The target is a YdhG-like domain-containing protein from Emticicia.

Target sequence: MIKYISVDDFIDHQIPHLQHLMQRLRILILNAHPRIREHLEINTPMFKVKQDVCYFGKVHPTKGLELCFLRGFQLSNEQGLLDAKGRRYIHGITLTDINDLKNKETAFLEVLNEALILDEINEKSVFTEMLQAARKKKST

Starting minibinder sequence: EISILELIIKEAKSEEEGIELFKEAFEELFGFSFENEDEEEDEEEKKEFEKEFELVFEELLELFQ

Computed backbone of the complex, before any changes:
Amino acid sequence: MIKYISVDDFIDHQIPHLQHLMQRLRILILNAHPRIREHLEINTPMFKVKQDVCYFGKVHPTKGLELCFLRGFQLSNEQGLLDAKGRRYIHGITLTDINDLKNKETAFLEVLNEALILDEINEKSVFTEMLQAARKKKST
Amino acid sequence: EISILELIIKEAKSEEEGIELFKEAFEELFGFSFENEDEEEDEEEKKEFEKEFELVFEELLELFQ
Repeated sequence: MIKYISVDDFIDHQIPHLQHLMQRLRILILNAHPRIREHLEINTPMFKVKQDVCYFGKVHPTKGLELCFLRGFQLSNEQGLLDAKGRRYIHGITLTDINDLKNKETAFLEVLNEALILDEINEKSVFTEMLQAARKKKST
Repeated sequence: EISILELIIKEAKSEEEGIELFKEAFEELFGFSFENEDEEEDEEEKKEFEKEFELVFEELLELFQ
């Protein structure tokens, strides 16, 4: 398995149609906030302002990319794009290809903007909340 | 500001507990269950998930060293 060294490196290792999808999505996310930055965590592209906001989840050659939001449980989902898939915190938007992203772009940006507002008003990262919940279950 | 792996290292009382915390976090992040079988299971997708898990798991073990 390859340990990627950057978001560019991650995308360069994907099949061509996913590269196109991921590059377009990356640009939309980076343009959504003046201080948003990309980085890798757990070998996966993540985007942060104060804390991590969203990341590239599952990648599949034909099913596409799931873009996951760490505070998905707090998003309104008025657009109907988010799917929890049995997760407690994280909800994702599945994007099959670049045309699918283009069709969903306005709704996606609404979800992303809501997620950016949640990051601004919350003190802790969701990772802290997840691990604290996991420890409590083990301690009982 | 702190990464998930660094947080696990900070919070875990032992390597064994760190492994368990990592598995739970990884399942949440990627929407899989190691213990439950669902109708959504794809054998190829599950194999790719397990390969990704092992790569990051080795990284976690190095941090415990």

Every structure and binding effect here is a computed, presumably reasonable estimate, and none has been measured.

## Step 1

What does F32E, in a binder loop, do to the starting design?

It is predicted to be tolerated. Phe32 has no steady partner, whereas Glu32 rests against the target's Lys58. Elsewhere, binder Glu45 gains contact with that lysine and Leu29 loses target Ile42, so the changes may offset each other. The starting design remains the running best.

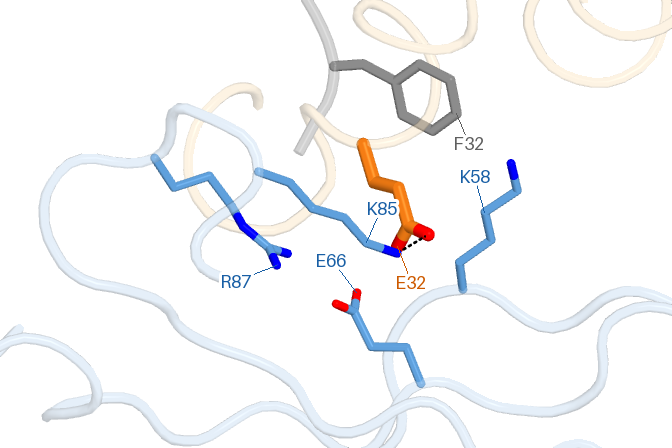
F32E, with the old side chain gray, the new one orange, and target Lys58, Glu66, Lys85 and Arg87 blue. Here and below, any dashes link polar atoms that lie close in one sampled model; only those that persist from model to model count as bonds in the text.

## Step 2

How does the binder fare with I8Q/F32D?

It is predicted to bind far worse, and cannot be placed reliably on the target. Ile8, in helix 1, normally lies against target Leu131, and a polar glutamine may suit that greasy surface poorly. The loop mutation could also contribute.

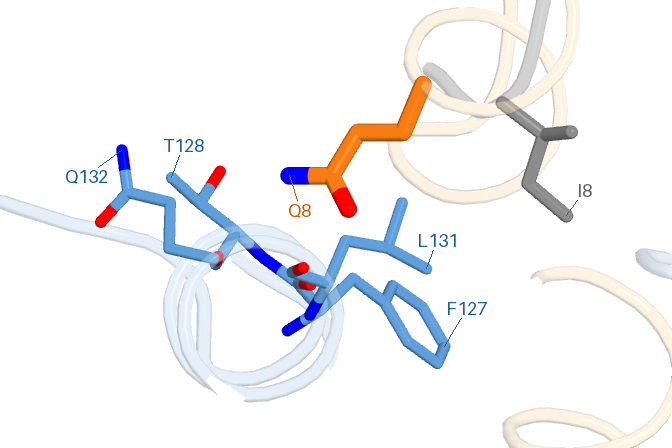
I8Q, overlaid on the earlier design's pose, near target Phe127, Thr128, Leu131 and Gln132.

## Step 3

What follows from E28F/E52D?

Predicted affinity falls sharply, leaving no trustworthy arrangement of the complex. In the running best, Glu28 of helix 2 hydrogen-bonds to the backbone of target Arg88, Tyr89 and Ile90, which a phenylalanine side chain cannot do. Binder Glu52, in helix 3, only grazes the target, so E28F is the likelier cause.

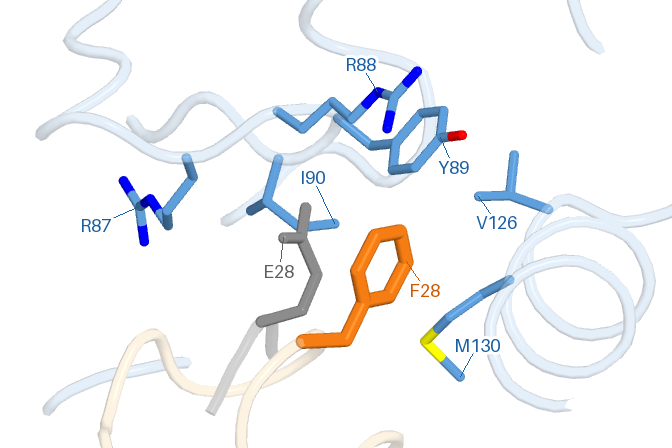
E28F beside the target loop from Arg87 to Ile90, and Met130.

## Step 4

Does L29K/K51M/E52D help or hurt?

The predicted effect is negative, and the binding position becomes uncertain. Leu29 of helix 2 normally sits among target Ile42, Tyr55, Ile90 and Phe127, where burying a lysine's charge is probably costly. The helix 3 mutations, including one at Lys51, which touches target Met1, may share the blame.

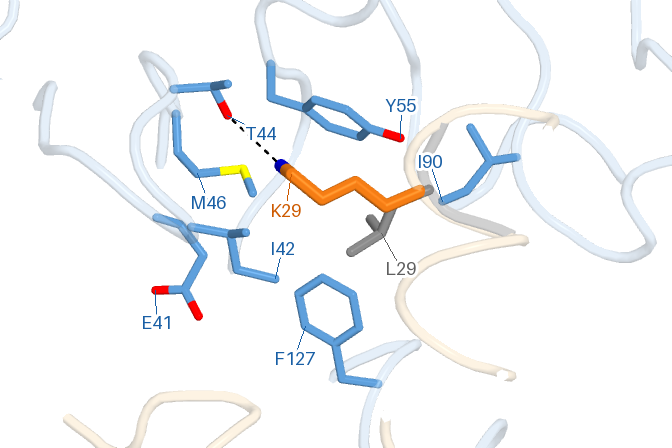
L29K amid target Ile42, Met46, Tyr55, Ile90 and Phe127.

## Step 5

What comes of L29Y/F32D/D42Q?

The result is a large predicted loss, with no dependable bound structure. Of the replaced binder residues, only Leu29 has steady target contacts. Its hydrophobic niche may not accommodate tyrosine's bulk and hydroxyl, although the loop mutations cannot be ruled out.

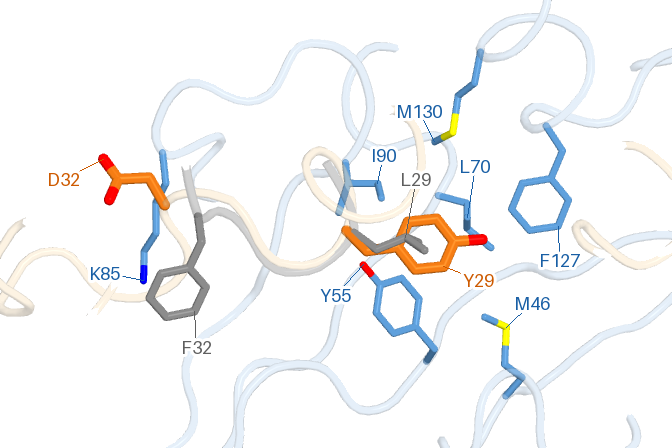
L29Y/F32D with target Tyr55, Lys85, Ile90 and Phe127.

## Step 6

How does I8F/E59A compare with the running best?

It is predicted to bind worse, and its placement is unclear. Phenylalanine may crowd the spot where binder Ile8 meets target Leu131, while alanine cannot keep the salt bridge from binder Glu59 to target Lys3. Either could matter.

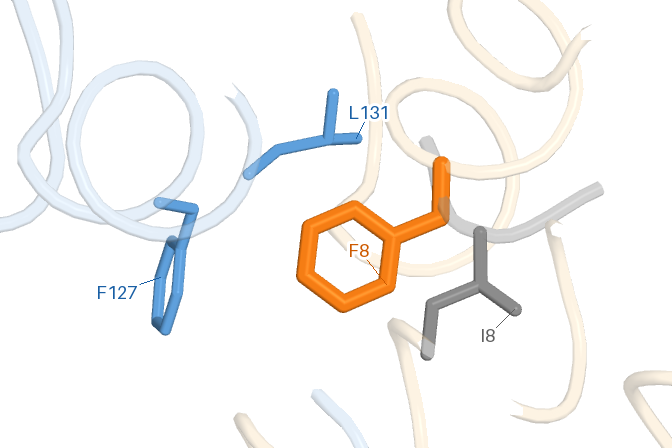
I8F next to target Phe127 and Leu131.

## Step 7

What is the effect of F32Y/V56N?

Predicted affinity holds about level. Binder Tyr32, like the phenylalanine it replaces, finds no steady partner, and Asn56 in helix 3 keeps valine's contact with target Ile42. A new backbone hydrogen bond links binder Gly31 with target Lys58, but the pair is not carried forward.

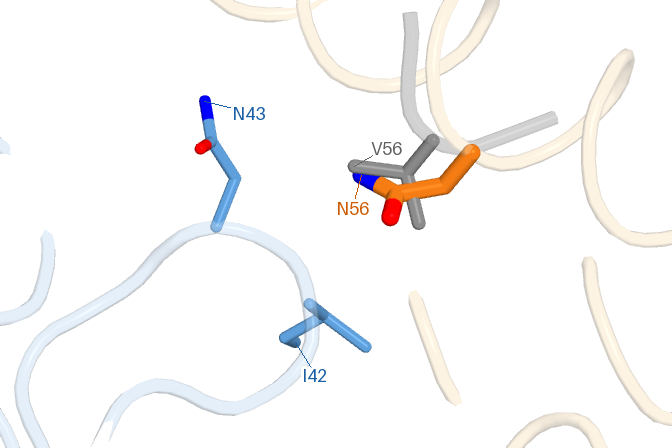
V56N beside target Ile42 and Asn43.

## Step 8

What happens when helix 3 receives E59W?

The predicted effect is neutral, and the mutation is not kept. Tryptophan trades the salt bridge with target Lys3 for packing against Lys3, Ile42 and Asn43, while some contacts elsewhere lapse. That salt bridge therefore seems replaceable.

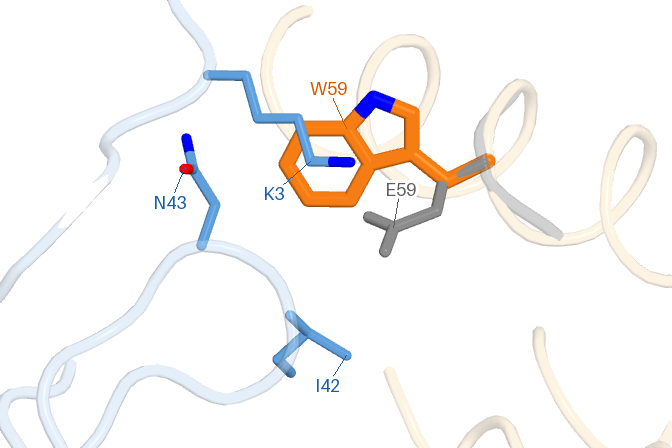
E59W with target Lys3, Ile42 and Asn43.

## Step 9

What does V56N do alone?

It is predicted to be tolerated. Asparagine still touches target Ile42 and adds a hydrogen bond to its backbone, but binder Ser3 and Leu5 lose their contacts. The new bond may merely repay the cost of removing water from a polar group. The starting design is still the running best.

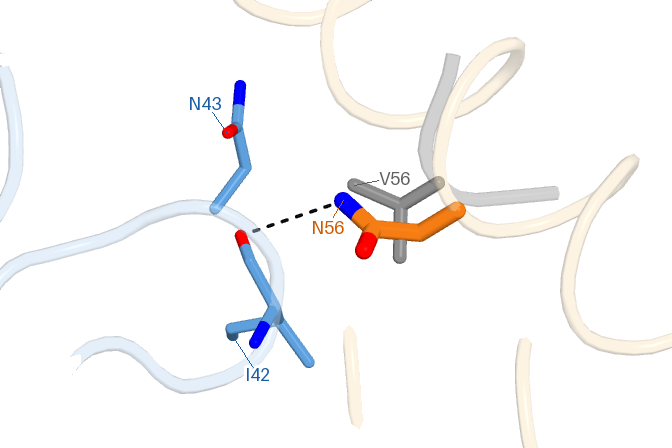
V56N alongside target Ile42 and Asn43.

## Step 10

Where does A25V/E40Y leave the binder?

It is predicted to bind better and becomes the running best. Ala25 in helix 2 only brushes target Leu131, whereas valine packs against both Phe127 and Leu131. Binder Ile4 and Phe26 also gain contact with target Ile42, though a few other contacts fade.

Loop position 40 has no steady partner before or after. Better filling of the hydrophobic patch by valine is thus a plausible explanation, but neither mutation is tested alone.

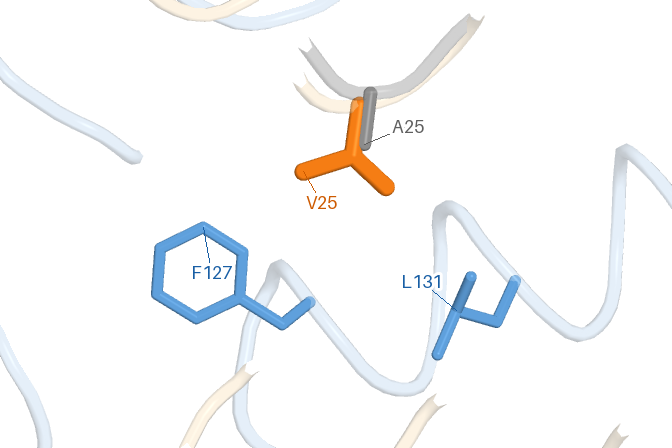
A25V facing target Phe127 and Leu131.

## Step 11

What does E11F/E28D/E58K do to this running best?

It is predicted to be severely damaging, and no reliable complex emerges. Aspartate retains the charge of binder Glu28 but may be too short to reach the target's loop backbone. E11F also removes a salt bridge to target Arg135, so the cause is unsettled. Binder Glu58 has no steady contact to lose.

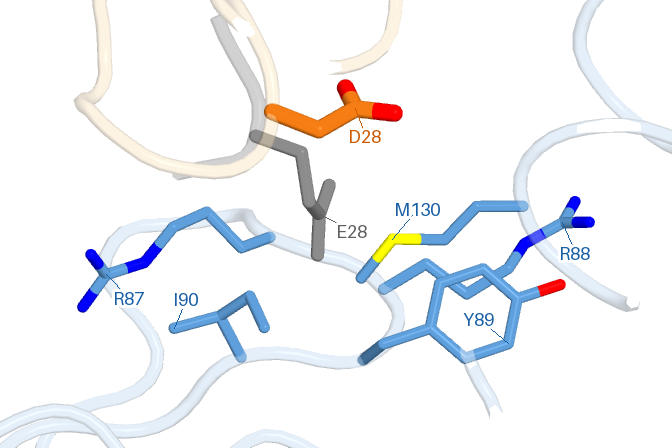
E28D near target Arg87, Arg88, Tyr89, Ile90 and Met130.

## Step 12

Does shortening a helix 2 side chain with E17D matter?

Predicted binding is essentially unchanged, so the running best stands. Aspartate keeps the salt bridge to target Arg135 and adds one to Lys138, while binder Leu21 loses contact with Arg135. Salt bridges exposed to water often contribute little, which may apply here.

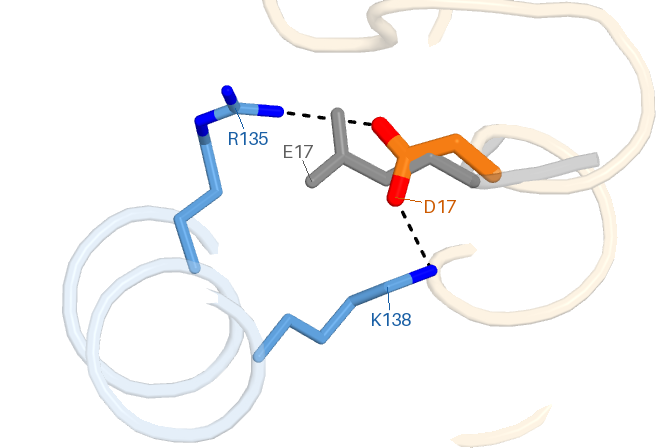
E17D with target Arg135 and Lys138.

## Step 13

How does the design respond to E54V in helix 3?

There is neither a predicted gain nor a loss, and the mutation is dropped. Glu54 scarcely reaches target Met1 and valine makes no lasting contact, suggesting a peripheral position.

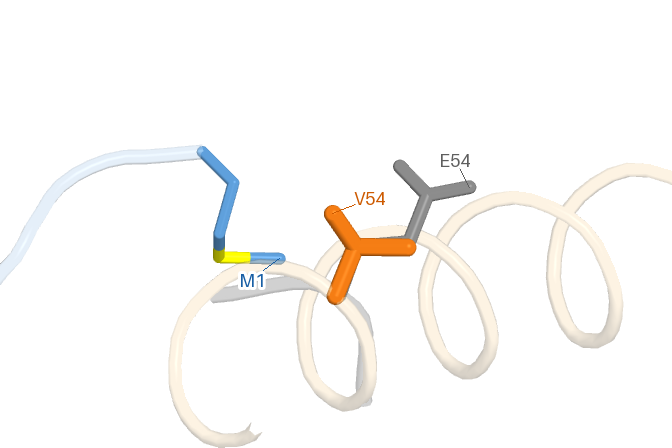
E54V and target Met1.

## Step 14

What about E52L, in the same helix?

Predicted affinity rises, and Leu52 joins the running best. Glutamate's hydrogen bond to target Asn43 gives way to packing against target Met1. Binder Phe30 and Leu55 also pick up contacts with target Ile42 and Met1, respectively. Nonpolar packing around the methionine appears to be worth more than the lost bond.

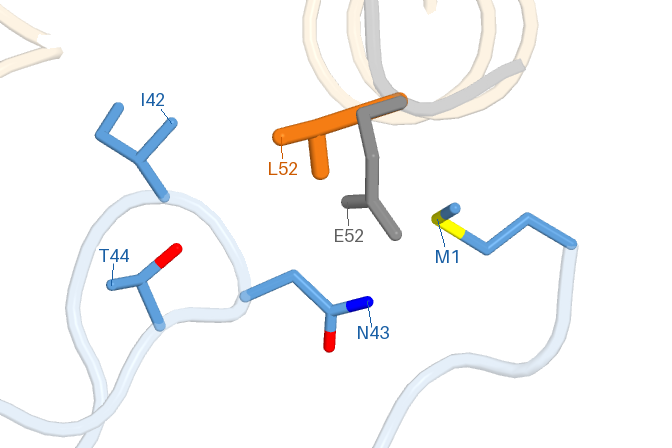
E52L among target Met1, Ile42, Asn43 and Thr44.

## Step 15

What does L5K bring to helix 1?

It brings a predicted loss and is discarded. Leu5 rests on target Ile42, whereas lysine only skims target Glu41. Binder Phe30 also loses Ile42, and binder Glu20 its salt bridge with target Lys138. A nearby opposite charge apparently cannot make up for lost hydrophobic cover.

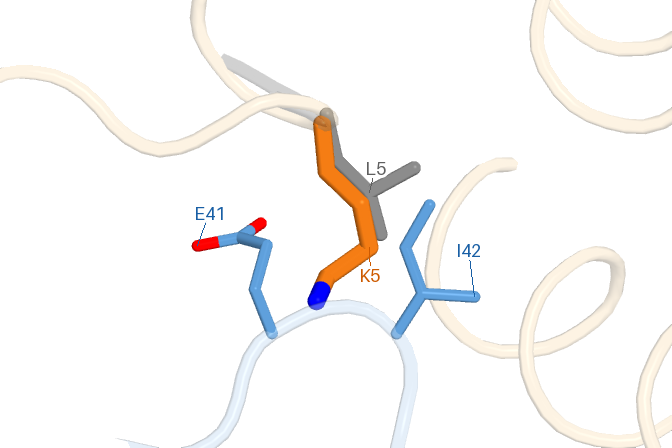
L5K beside target Glu41 and Ile42.

## Step 16

How does E11Y/E17D/G31A turn out?

The combination is predicted to be advantageous and becomes the running best. In helix 1, Tyr11 gives up glutamate's salt bridge to target Arg135 but keeps the backbone hydrogen bond, lies along Leu131, Gln132 and Arg135, and hydrogen-bonds to Gln132. Binder Asp17 pairs with target Arg135 and Lys138. In the binder loop, Ala31 settles against target Lys85 and Arg87, replacing a glycine that hardly meets the target.

E17D alone is neutral in step 12, which points toward Tyr11, Ala31 or a joint effect.

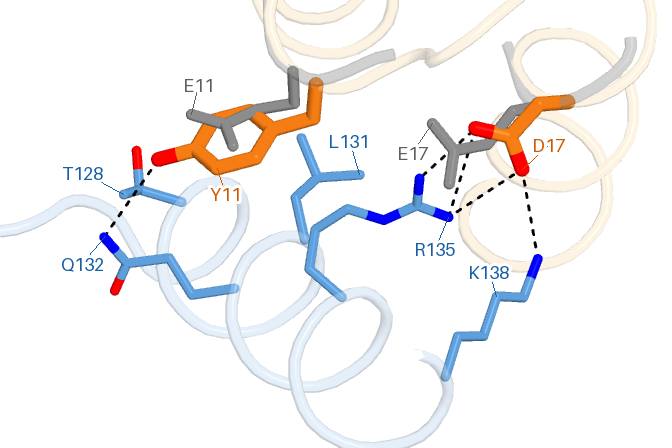
E11Y/E17D along target Leu131, Gln132, Arg135 and Lys138.

## Step 17

What results from I8Y/A31D/E59Y?

Predicted affinity falls steeply, and the set is rejected. Binder Tyr8 still touches target Leu131, Asp31 keeps alanine's partners and adds a backbone hydrogen bond with target Lys58, and Tyr59 exchanges target Lys3 for Ile42.

Elsewhere, some packing is gained, but binder Leu5, Asp17 and Leu21 lose target Ile42, Arg135 and Leu131, respectively. The bulky Tyr8 may disturb its neighbours, though the contacts do not clearly explain so large a drop.

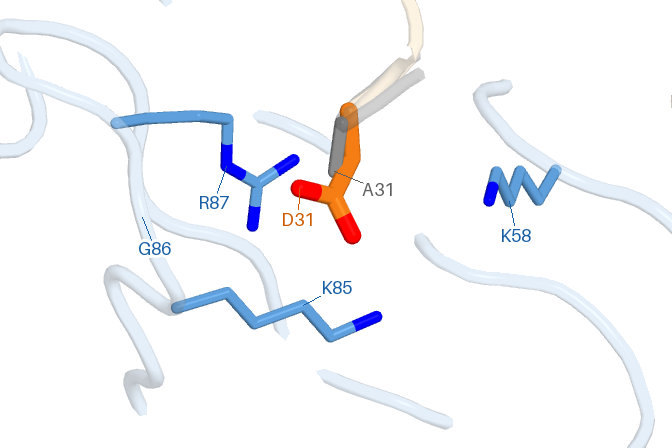
A31D near target Lys58, Lys85, Gly86 and Arg87.

## The resulting design

The overall best carries E11Y/E17D/A25V/G31A/E40Y/E52L. It has a confidently modelled interface and is predicted to bind far better than the starting design.

Final sequence: EISILELIIKYAKSEEDGIELFKEVFEELFAFSFENEDEYEDEEEKKEFEKLFELVFEELLELFQ

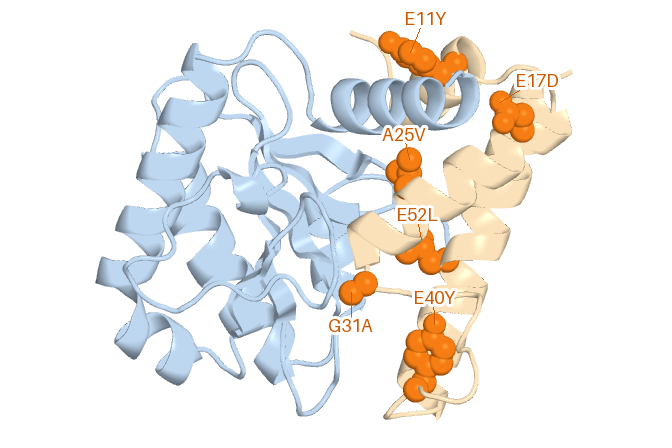
The whole final complex, with the target pale blue, the binder pale orange, and side chains that differ from the start as orange spheres.

## What this target wants

The predictions favor a binder with a core of closely fitting hydrophobic side chains. Binder Ile4, Leu7, Ile8, Leu21, Val25 and Leu29 cover target Phe127 and Leu131, while Leu5 and Phe30 cover target Ile42, and Leu52 and Leu55 meet target Met1. Leucine at positions 5 and 52 has the most direct support, from single mutations.

Around this core, the favored binder keeps Glu28 for hydrogen bonds to the target backbone from Arg88 to Ile90, and an acidic residue at 17 facing target Arg135. Binder Tyr11, Val25 and Ala31 add packing, although each is favored only as part of a combination. Positions 32, 54, 56 and 59 accept some substitutions without predicted benefit.

The predictions argue against lysine at binder position 5. Less certainly, because these mutations come with others, they also disfavor replacing Glu28, or putting polar, charged or bulky aromatic side chains in place of Ile8 or Leu29.